User: A leucine near the C-terminus of Diabrotica thioredoxin lies against several side chains of a designed nanobody. What surrounds it?

The target is: MLIEIENKADLQNRLKEAGDSLVILEFIASWCGPCKMIGPKVEQLAKRFQDILFFRIDVDEFEDISLQYEVTSMPTFVFMQNNETLETLIGANSEKLVQAVNTYYSLSD

The starting nanobody is: DVQLVESGGGLVQPGGSLRLSCAASESIASINYLAWYRQGPGEQRELVAVINSRGRAAYADSVKGRFTISRDNAKNMVYLLMSNLRPEDTAVYYCNRVQSDPWGQGTQVTVSS

Structure prediction before any mutation:
């Protein structure tokens, strides 16, 4: 399930509601070409894995959160479960993204 | 800080098996995620397998079906059983908590004829 985060409070509420779900934070910017290139793959994964929570985060709106997760370039994908970060993937590598989704989805079950 | 010490590496032929061990200096019962990573020559360290506190495990696609991670909370041990080893599995293997900076020395696994 792909959710575009509307503001800081929205993110905080959705993280609290996530429970044991696998959460994937996707950090993007409107000026980011590679973010646009990988976008269709992210949407495909979100449709395929409906019980995974994909939160799309605009870095210009969430500067403090971007610093907390040490986001230095876009896109960045932060895999989380139970308030713990499992892995951070930097860049628009579709193959690595798909592999990581499959890997951590198996951990959730 | 928990210290994790890897052992059990060695030289094996393709198709062979090894069991890696990871001894923790403190109780691991409260640690949610423990993992094995590996780093080949000139490569970045990559996740191999992860296990949560309930014993559920996940694996990198390249090792799925061949490797098994397990944990023994009573003995403060983490294990990696490696089967059907291939030359591309050659690496230094590390045991650690997820997203943790102090790394041990690792244990070398070499798969060569």
């Amino acid at each position: 399930m792909l959710i575009e985060i509307e503001n800081k409070a929205d993110l905080q509420n959705r993280l609290k509601e996530a429970g044991d779900s696998l959460v994937i934070l996707e950090f993007i910017a409107s000026w980011c070409g590679p973010c646009k290139m990988i976008g269709p793959k992210v949407e495909q994964l979100a449709k395929r894995f409906q019980d995974i929570l994909f939160f799309r985060i605009d870095v210009d709106e969430f500067e403090d959160i971007s610093l907390q997760y040490e986001v230095t370039s876009m896109p960045t994908f932060v895999f989380m479960q139970n308030n713990e970060t499992l892995e951070t993937l930097i860049g628009a590598n579709s193959e690595k993204l798909v592999q990581a989704v499959n890997t951590y989805y198996s951990l959730s079950d | 800080d928990v210290q994790l010490v890897e052992s059990g590496g060695g030289l094996v032929q393709p198709g062979g098996s090894l069991r890696l061990s990871c001894a923790a200096s403190e109780s691991i019962a409260s640690i949610n995620y423990l993992a094995w990573y590996r780093q080949g020559p000139g490569e970045q360290r990559e996740l191999v397998a992860v296990i949560n506190s309930r014993g559920r495990a996940a694996y990198a696609d390249s090792v799925k079906g061949r490797f098994t991670i397990s944990r023994d909370n009573a003995k403060n041990m983490v294990y990696l059983l490696m089967s059907n080893l291939r030359p591309e599995d050659t690496a230094v293997y590390y045991c650690n908590r997820v997203q943790s900076d102090p790394w041990g020395q690792g244990t070398q696994v070499t798969v060569s004829s």

Advisor: That is the target's Leu107, at the end of a helix that also carries Thr103 and Tyr104. Beside it lie a strand running from Glu84 to Thr88 and the tail residues Ser108 and Asp109. The nanobody covers this patch with its CDR loops and framework Leu47. Numbering is sequential along each chain, with no antibody scheme. All structures and binding effects here are computed, not measured.

User: Take N52I+Y59F, in CDR2. The binder's Asn52 grazes the target's Leu107, and the backbone of Tyr59 hydrogen-bonds to the target's Thr103. Is this variant predicted to bind more tightly than the start?

Advisor: No, far less tightly, and no reliable pose emerges. Phenylalanine could make the same backbone bond, so that contact does not explain the loss, and neither mutation can be blamed separately.

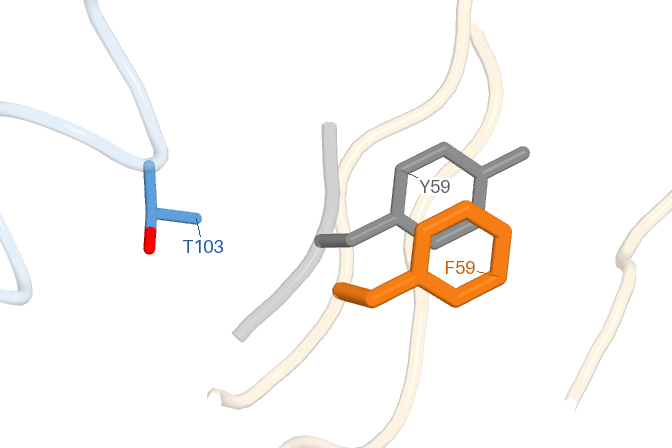
Y59F beside the target's Thr103, with the old side chain gray, the new one orange and target residues blue. Each close-up shows one of several predicted models, with close polar atoms joined by dashes; some don't hold up in repeat predictions, and the text doesn't count them.

User: In Y33R+A58G, CDR1's Tyr33 hydrogen-bonds to the target's Gln81 and Asn82 and rests against Gln81, Glu84, Leu86 and Leu107. CDR2's Ala58 touches the target's Thr103 and Leu107. True or false: predicted binding changes very little.

Advisor: False; it deteriorates sharply, leaving no dependable pose. Arginine may be a poor substitute for a ring that spans strand and helix, though both mutations could contribute.

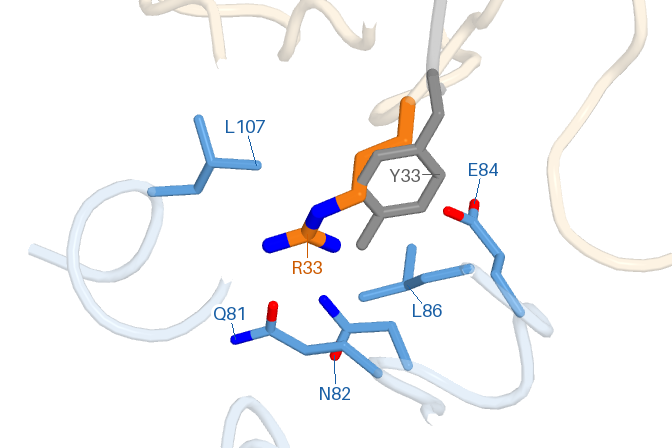
Y33R with the target's Gln81, Asn82, Glu84, Leu86 and Leu107.

User: CDR3's Val98 only brushes the target's Glu84, Thr85 and Leu86. True or false: V98W would favor binding.

Advisor: False; it is predicted to disfavor binding strongly, and the nanobody cannot be placed with confidence. Tryptophan is probably too large for the space beside the strand.

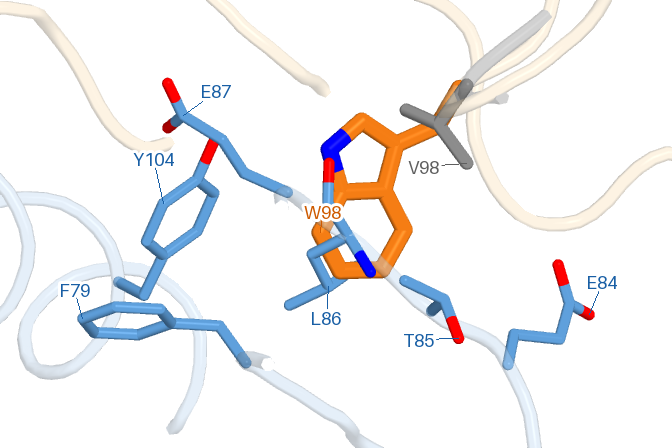
V98W laid onto the earlier pose, near the target's Phe79, Glu84 to Glu87 and Tyr104.

User: Y33F+V50A changes that same tyrosine and CDR2's Val50, which contacts the target's Leu107. Is it a stronger binder in the predictions?

Advisor: No, much weaker, with no trustworthy pose. Phenylalanine lacks the hydroxyl for hydrogen bonding, and alanine offers the leucine less surface. Either loss could matter.

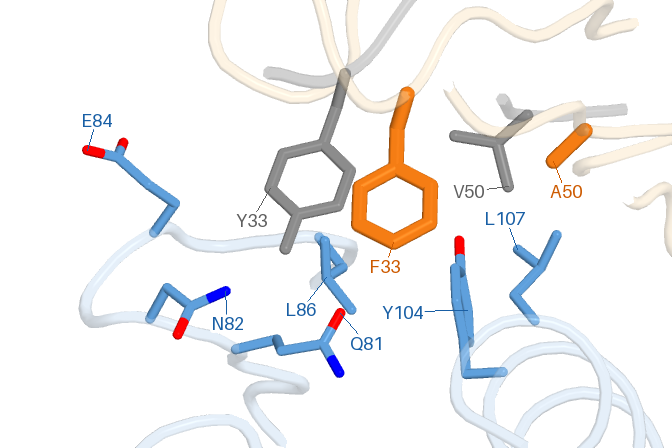
Y33F+V50A with the target's Gln81, Asn82, Glu84, Leu86, Tyr104 and Leu107.

User: V50E replaces only the valine against the target's Leu107. Is the nanobody expected to be a worse binder?

Advisor: Yes, far worse, and its placement becomes uncertain. The likely cause is the cost of burying a negative charge against a hydrophobic patch.

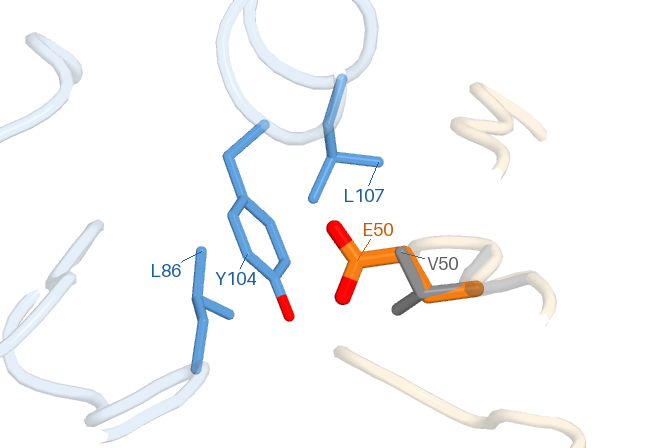
V50E laid onto the earlier pose, near the target's Leu86, Tyr104 and Leu107.

User: In N52F+R56L, the binder's Asn52 skims the target's Leu107, while CDR2's Arg56 hydrogen-bonds to the target's Ser108 backbone and lies against Asp109. True or false: this would cost some binding.

Advisor: True, much of the predicted binding is lost, along with any clear pose. Leucine cannot replace arginine's polar grip on the acidic tail, and phenylalanine may crowd the interface; their shares are unknown.

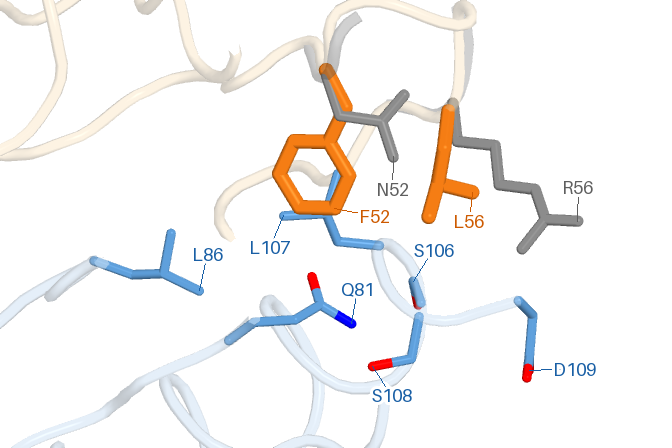
N52F+R56L laid onto the earlier pose, near the target's Gln81, Leu86 and Ser106 to Asp109.

User: V98P+Q99M alters CDR3, where Val98 lightly meets the target's strand and Gln99 sits against its Thr85 and Leu86. Does the modelled variant bind more tightly?

Advisor: Yes, far more tightly, making it the best design so far. Pro98 settles against the target's Leu86, and Met99 lies along Thr85 and Glu87. Proline may steady the loop while methionine adds flexible nonpolar contact, but the credit belongs to the pair.

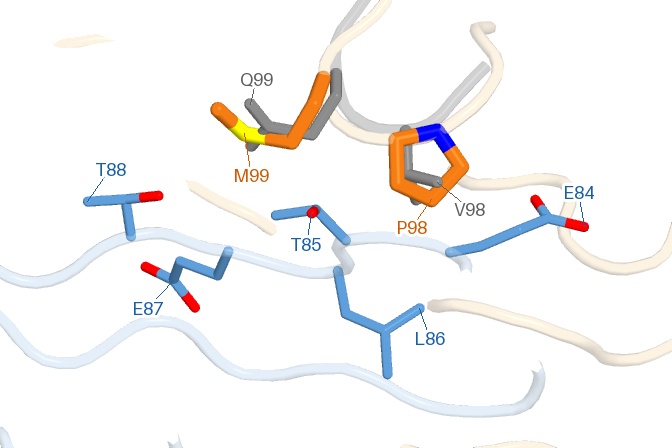
V98P+Q99M along the target's strand from Glu84 to Thr88.

User: On that design, N52S+A58P replaces the asparagine grazing the target's Leu107 and the alanine touching Thr103 and Leu107. True or false: computed binding changes very little.

Advisor: False; it deteriorates greatly, and no convincing pose remains. Proline might distort the CDR2 backbone beside the helix, though the serine's part is not separated here.

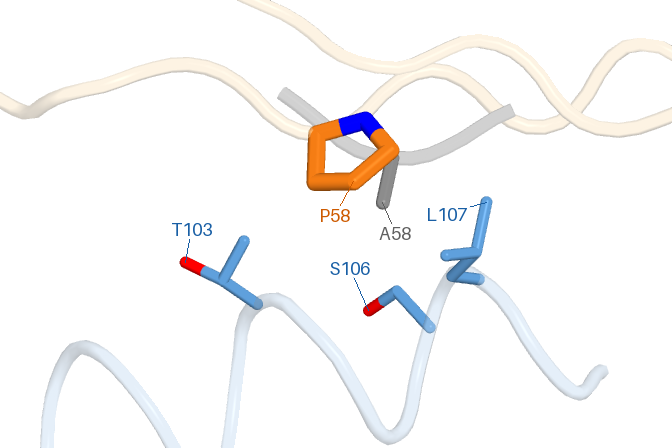
A58P with the target's Thr103, Ser106 and Leu107.

User: A58G alone removes the methyl group touching the target's Thr103 and Leu107. True or false: relative to the best design so far, this would favor binding.

Advisor: True, predicted binding improves, and the mutation is kept. Gly58 only skims the helix, but the binder's Val50 gains contact with the target's Tyr104, and Asn52 hydrogen-bonds to the Leu107 backbone. Losing the methyl seems to let CDR2 seat better. That points to Y33R as the trouble in the earlier pairing, although CDR3 differed then.

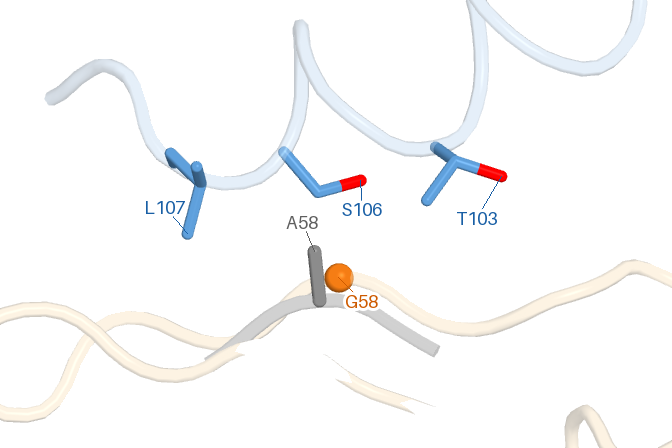
A58G with the target's Thr103, Ser106 and Leu107.

User: In R54K+G58F, CDR2's Arg54 is at the fringe of the target's Asp20 and Asp109, and Gly58 skims Thr103, Ser106 and Leu107. Is this predicted to be stronger than the best design so far?

Advisor: No, far weaker, without a reliable pose. Lysine keeps the charge, so the likelier culprit is a ring forced against the helix.

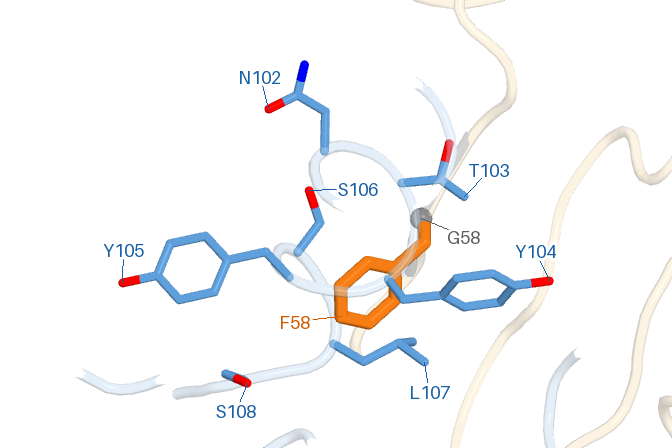
G58F laid onto the earlier pose, near the target's Asn102 to Ser108.

User: Y33L+V50D replaces the tyrosine linking the target's Gln81, Asn82 and Glu84 with its two leucines, and the valine now against Tyr104 and Leu107. Is the modelled binder worse?

Advisor: Yes, much worse, with no settled placement. Leucine gives up the ring and hydroxyl, while aspartate probably repeats glutamate's problem of buried charge. Either might suffice.

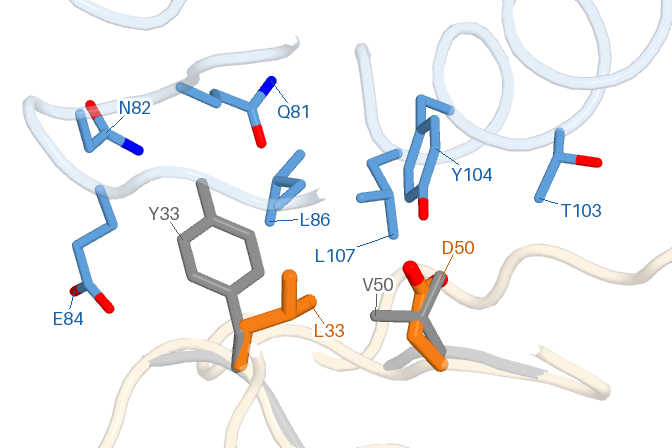
Y33L+V50D laid onto the earlier pose, near the target's Gln81, Asn82, Glu84, Leu86, Tyr104 and Leu107.

User: CDR1's Asn32, hydrogen-bonded to the target's Glu84 at the start, now only brushes Asn82 and Glu84. True or false: N32L would cost some binding.

Advisor: True, predicted binding drops. Leu32 does rest against Glu84, but it cannot hydrogen-bond to the carboxylate, so this polar edge probably suits it poorly.

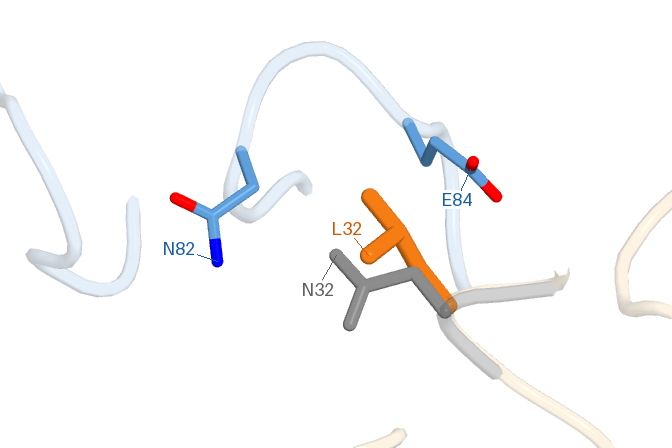
N32L with the target's Asn82 and Glu84.

User: In N52S+D101T, the binder's Asn52 hydrogen-bonds to the target's Leu107 backbone, and CDR3's Asp101 has no lasting target contact. Is binding predicted to be tighter than for the best design so far?

Advisor: Yes, tighter, and both mutations carry forward. Ser52 loses that bond, and Thr101 makes no steady contact either. However, the binder's Asn32 regains its bond to Glu84, and Arg54 forms a salt bridge with the target's Asp20. A smaller residue may let the loops shift, or removing a negative charge may help near an acidic surface; neither effect is isolated.

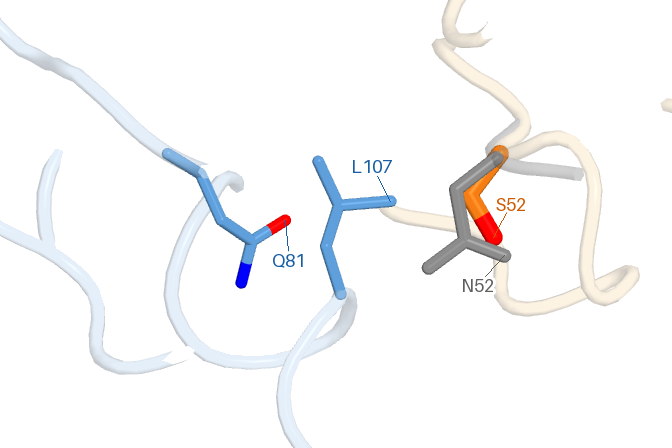
N52S with the target's Gln81 and Leu107.

User: N32Y+A57N replaces the asparagine bonded to the target's Glu84, and CDR2's Ala57, which grazes Ser106 and Leu107. True or false: predicted binding changes very little.

Advisor: False; it deteriorates markedly. Tyr32 leans on the target's Asn82 and Glu84 without the hydrogen bond, while Asn57 stays as peripheral as alanine. Suspicion falls on position 32.

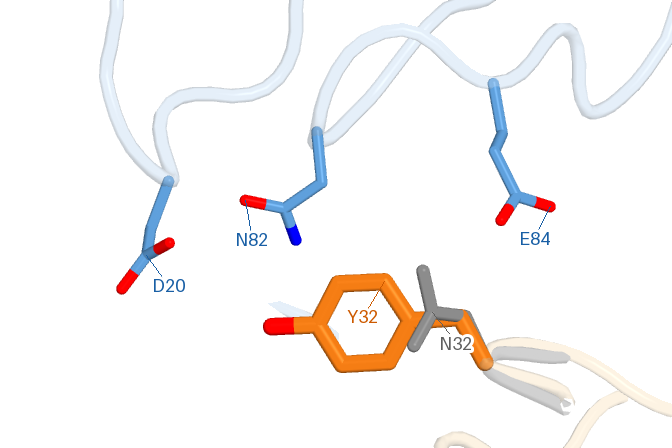
N32Y with the target's Asp20, Asn82 and Glu84.

User: And N32Y alone, replacing that same partner of the target's Glu84? True or false: it would favor binding.

Advisor: False; it is predicted to disfavor binding strongly, so the tyrosine is enough to cause a large loss. Its ring again touches Asn82 and Glu84, but it seems too long to make asparagine's hydrogen bond.

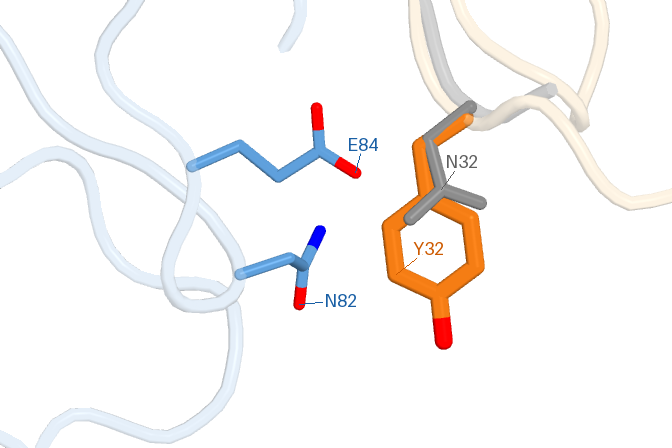
N32Y alone with the target's Asn82 and Glu84.

User: G58I replaces the glycine skimming the target's Thr103, Ser106 and Leu107. Is it expected to be a stronger binder?

Advisor: No, far weaker, and no credible pose is found. Where even alanine does less well than glycine, a branched side chain probably holds CDR2 off the helix.

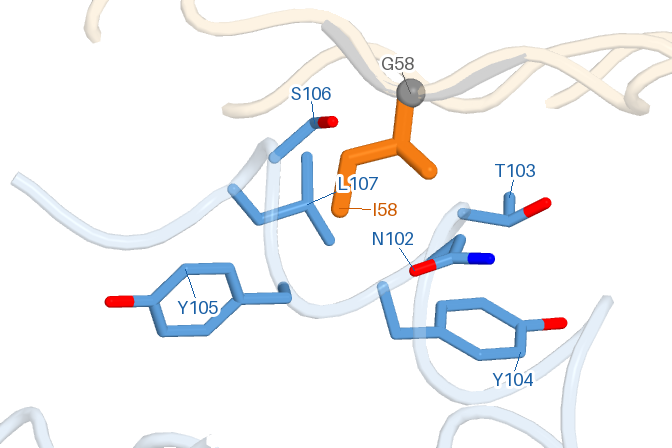
G58I laid onto the earlier pose, near the target's Asn102 to Leu107.

User: In R56A+P98Y, the binder's Arg56 lies along the target's Leu107 and Asp109 and bonds to the Ser108 backbone, while Pro98 rests on Leu86. Is predicted binding worse?

Advisor: Yes, far worse, with the pose left uncertain. Alanine cannot reach the tail, and tyrosine may crowd the strand as tryptophan seemed to. The two effects cannot be separated.

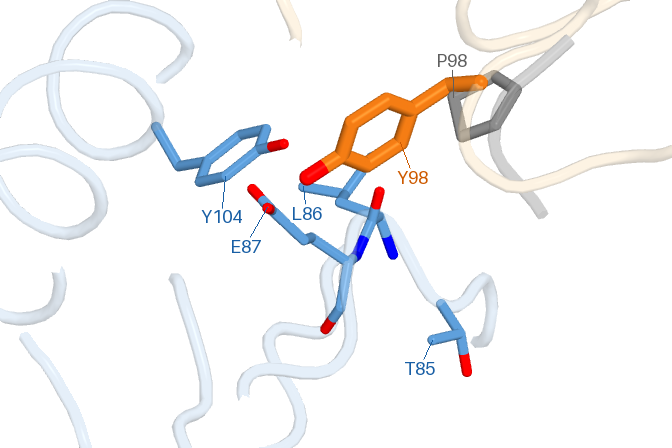
P98Y laid onto the earlier pose, near the target's Thr85, Leu86, Glu87 and Tyr104.

User: Which design is best overall?

Advisor: The one carrying N52S+A58G+V98P+Q99M+D101T. It is predicted to bind far better than the start, with a confidently modelled interface.

Its sequence is: DVQLVESGGGLVQPGGSLRLSCAASESIASINYLAWYRQGPGEQRELVAVISSRGRAGYADSVKGRFTISRDNAKNMVYLLMSNLRPEDTAVYYCNRPMSTPWGQGTQVTVSS

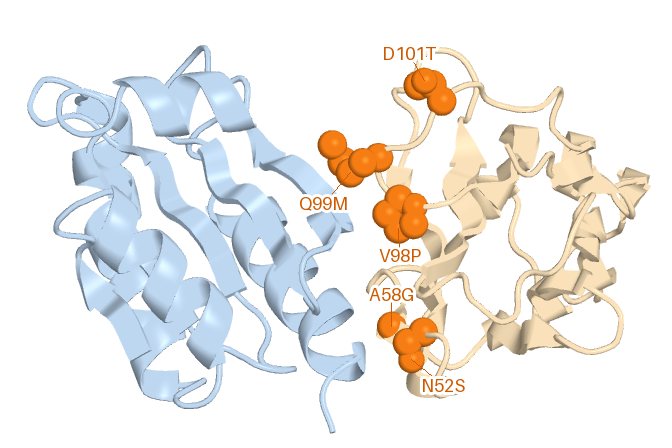
The final complex, with the target pale blue, the binder pale orange and the side chains that differ from the start as orange spheres.

User: What does this target want from a binder?

Advisor: The predictions favor a close nonpolar fit over the target's Leu86, Tyr104 and Leu107, ringed by polar contacts. The binder's Leu47 and Val50 cover Tyr104, and Val50 and Tyr33 meet Leu107. Tyr33 also bonds to Gln81 and Asn82; every variant replacing it fares badly, though each carries a second mutation. Pro98 and Met99 together suit the strand. Glycine at 58 appears to leave room for the helix, where the Tyr59 backbone bonds to Thr103, and small Ser52 fits, at least alongside Thr101.

At the rim, the predictions favor short, polar Asn32 for the target's Glu84, and retain Arg54 and Arg56 facing Asp20 and the acidic tail. They disfavor negative charge at binder position 50, bulk at 58, large aromatics at 98, and leucine or tyrosine at 32.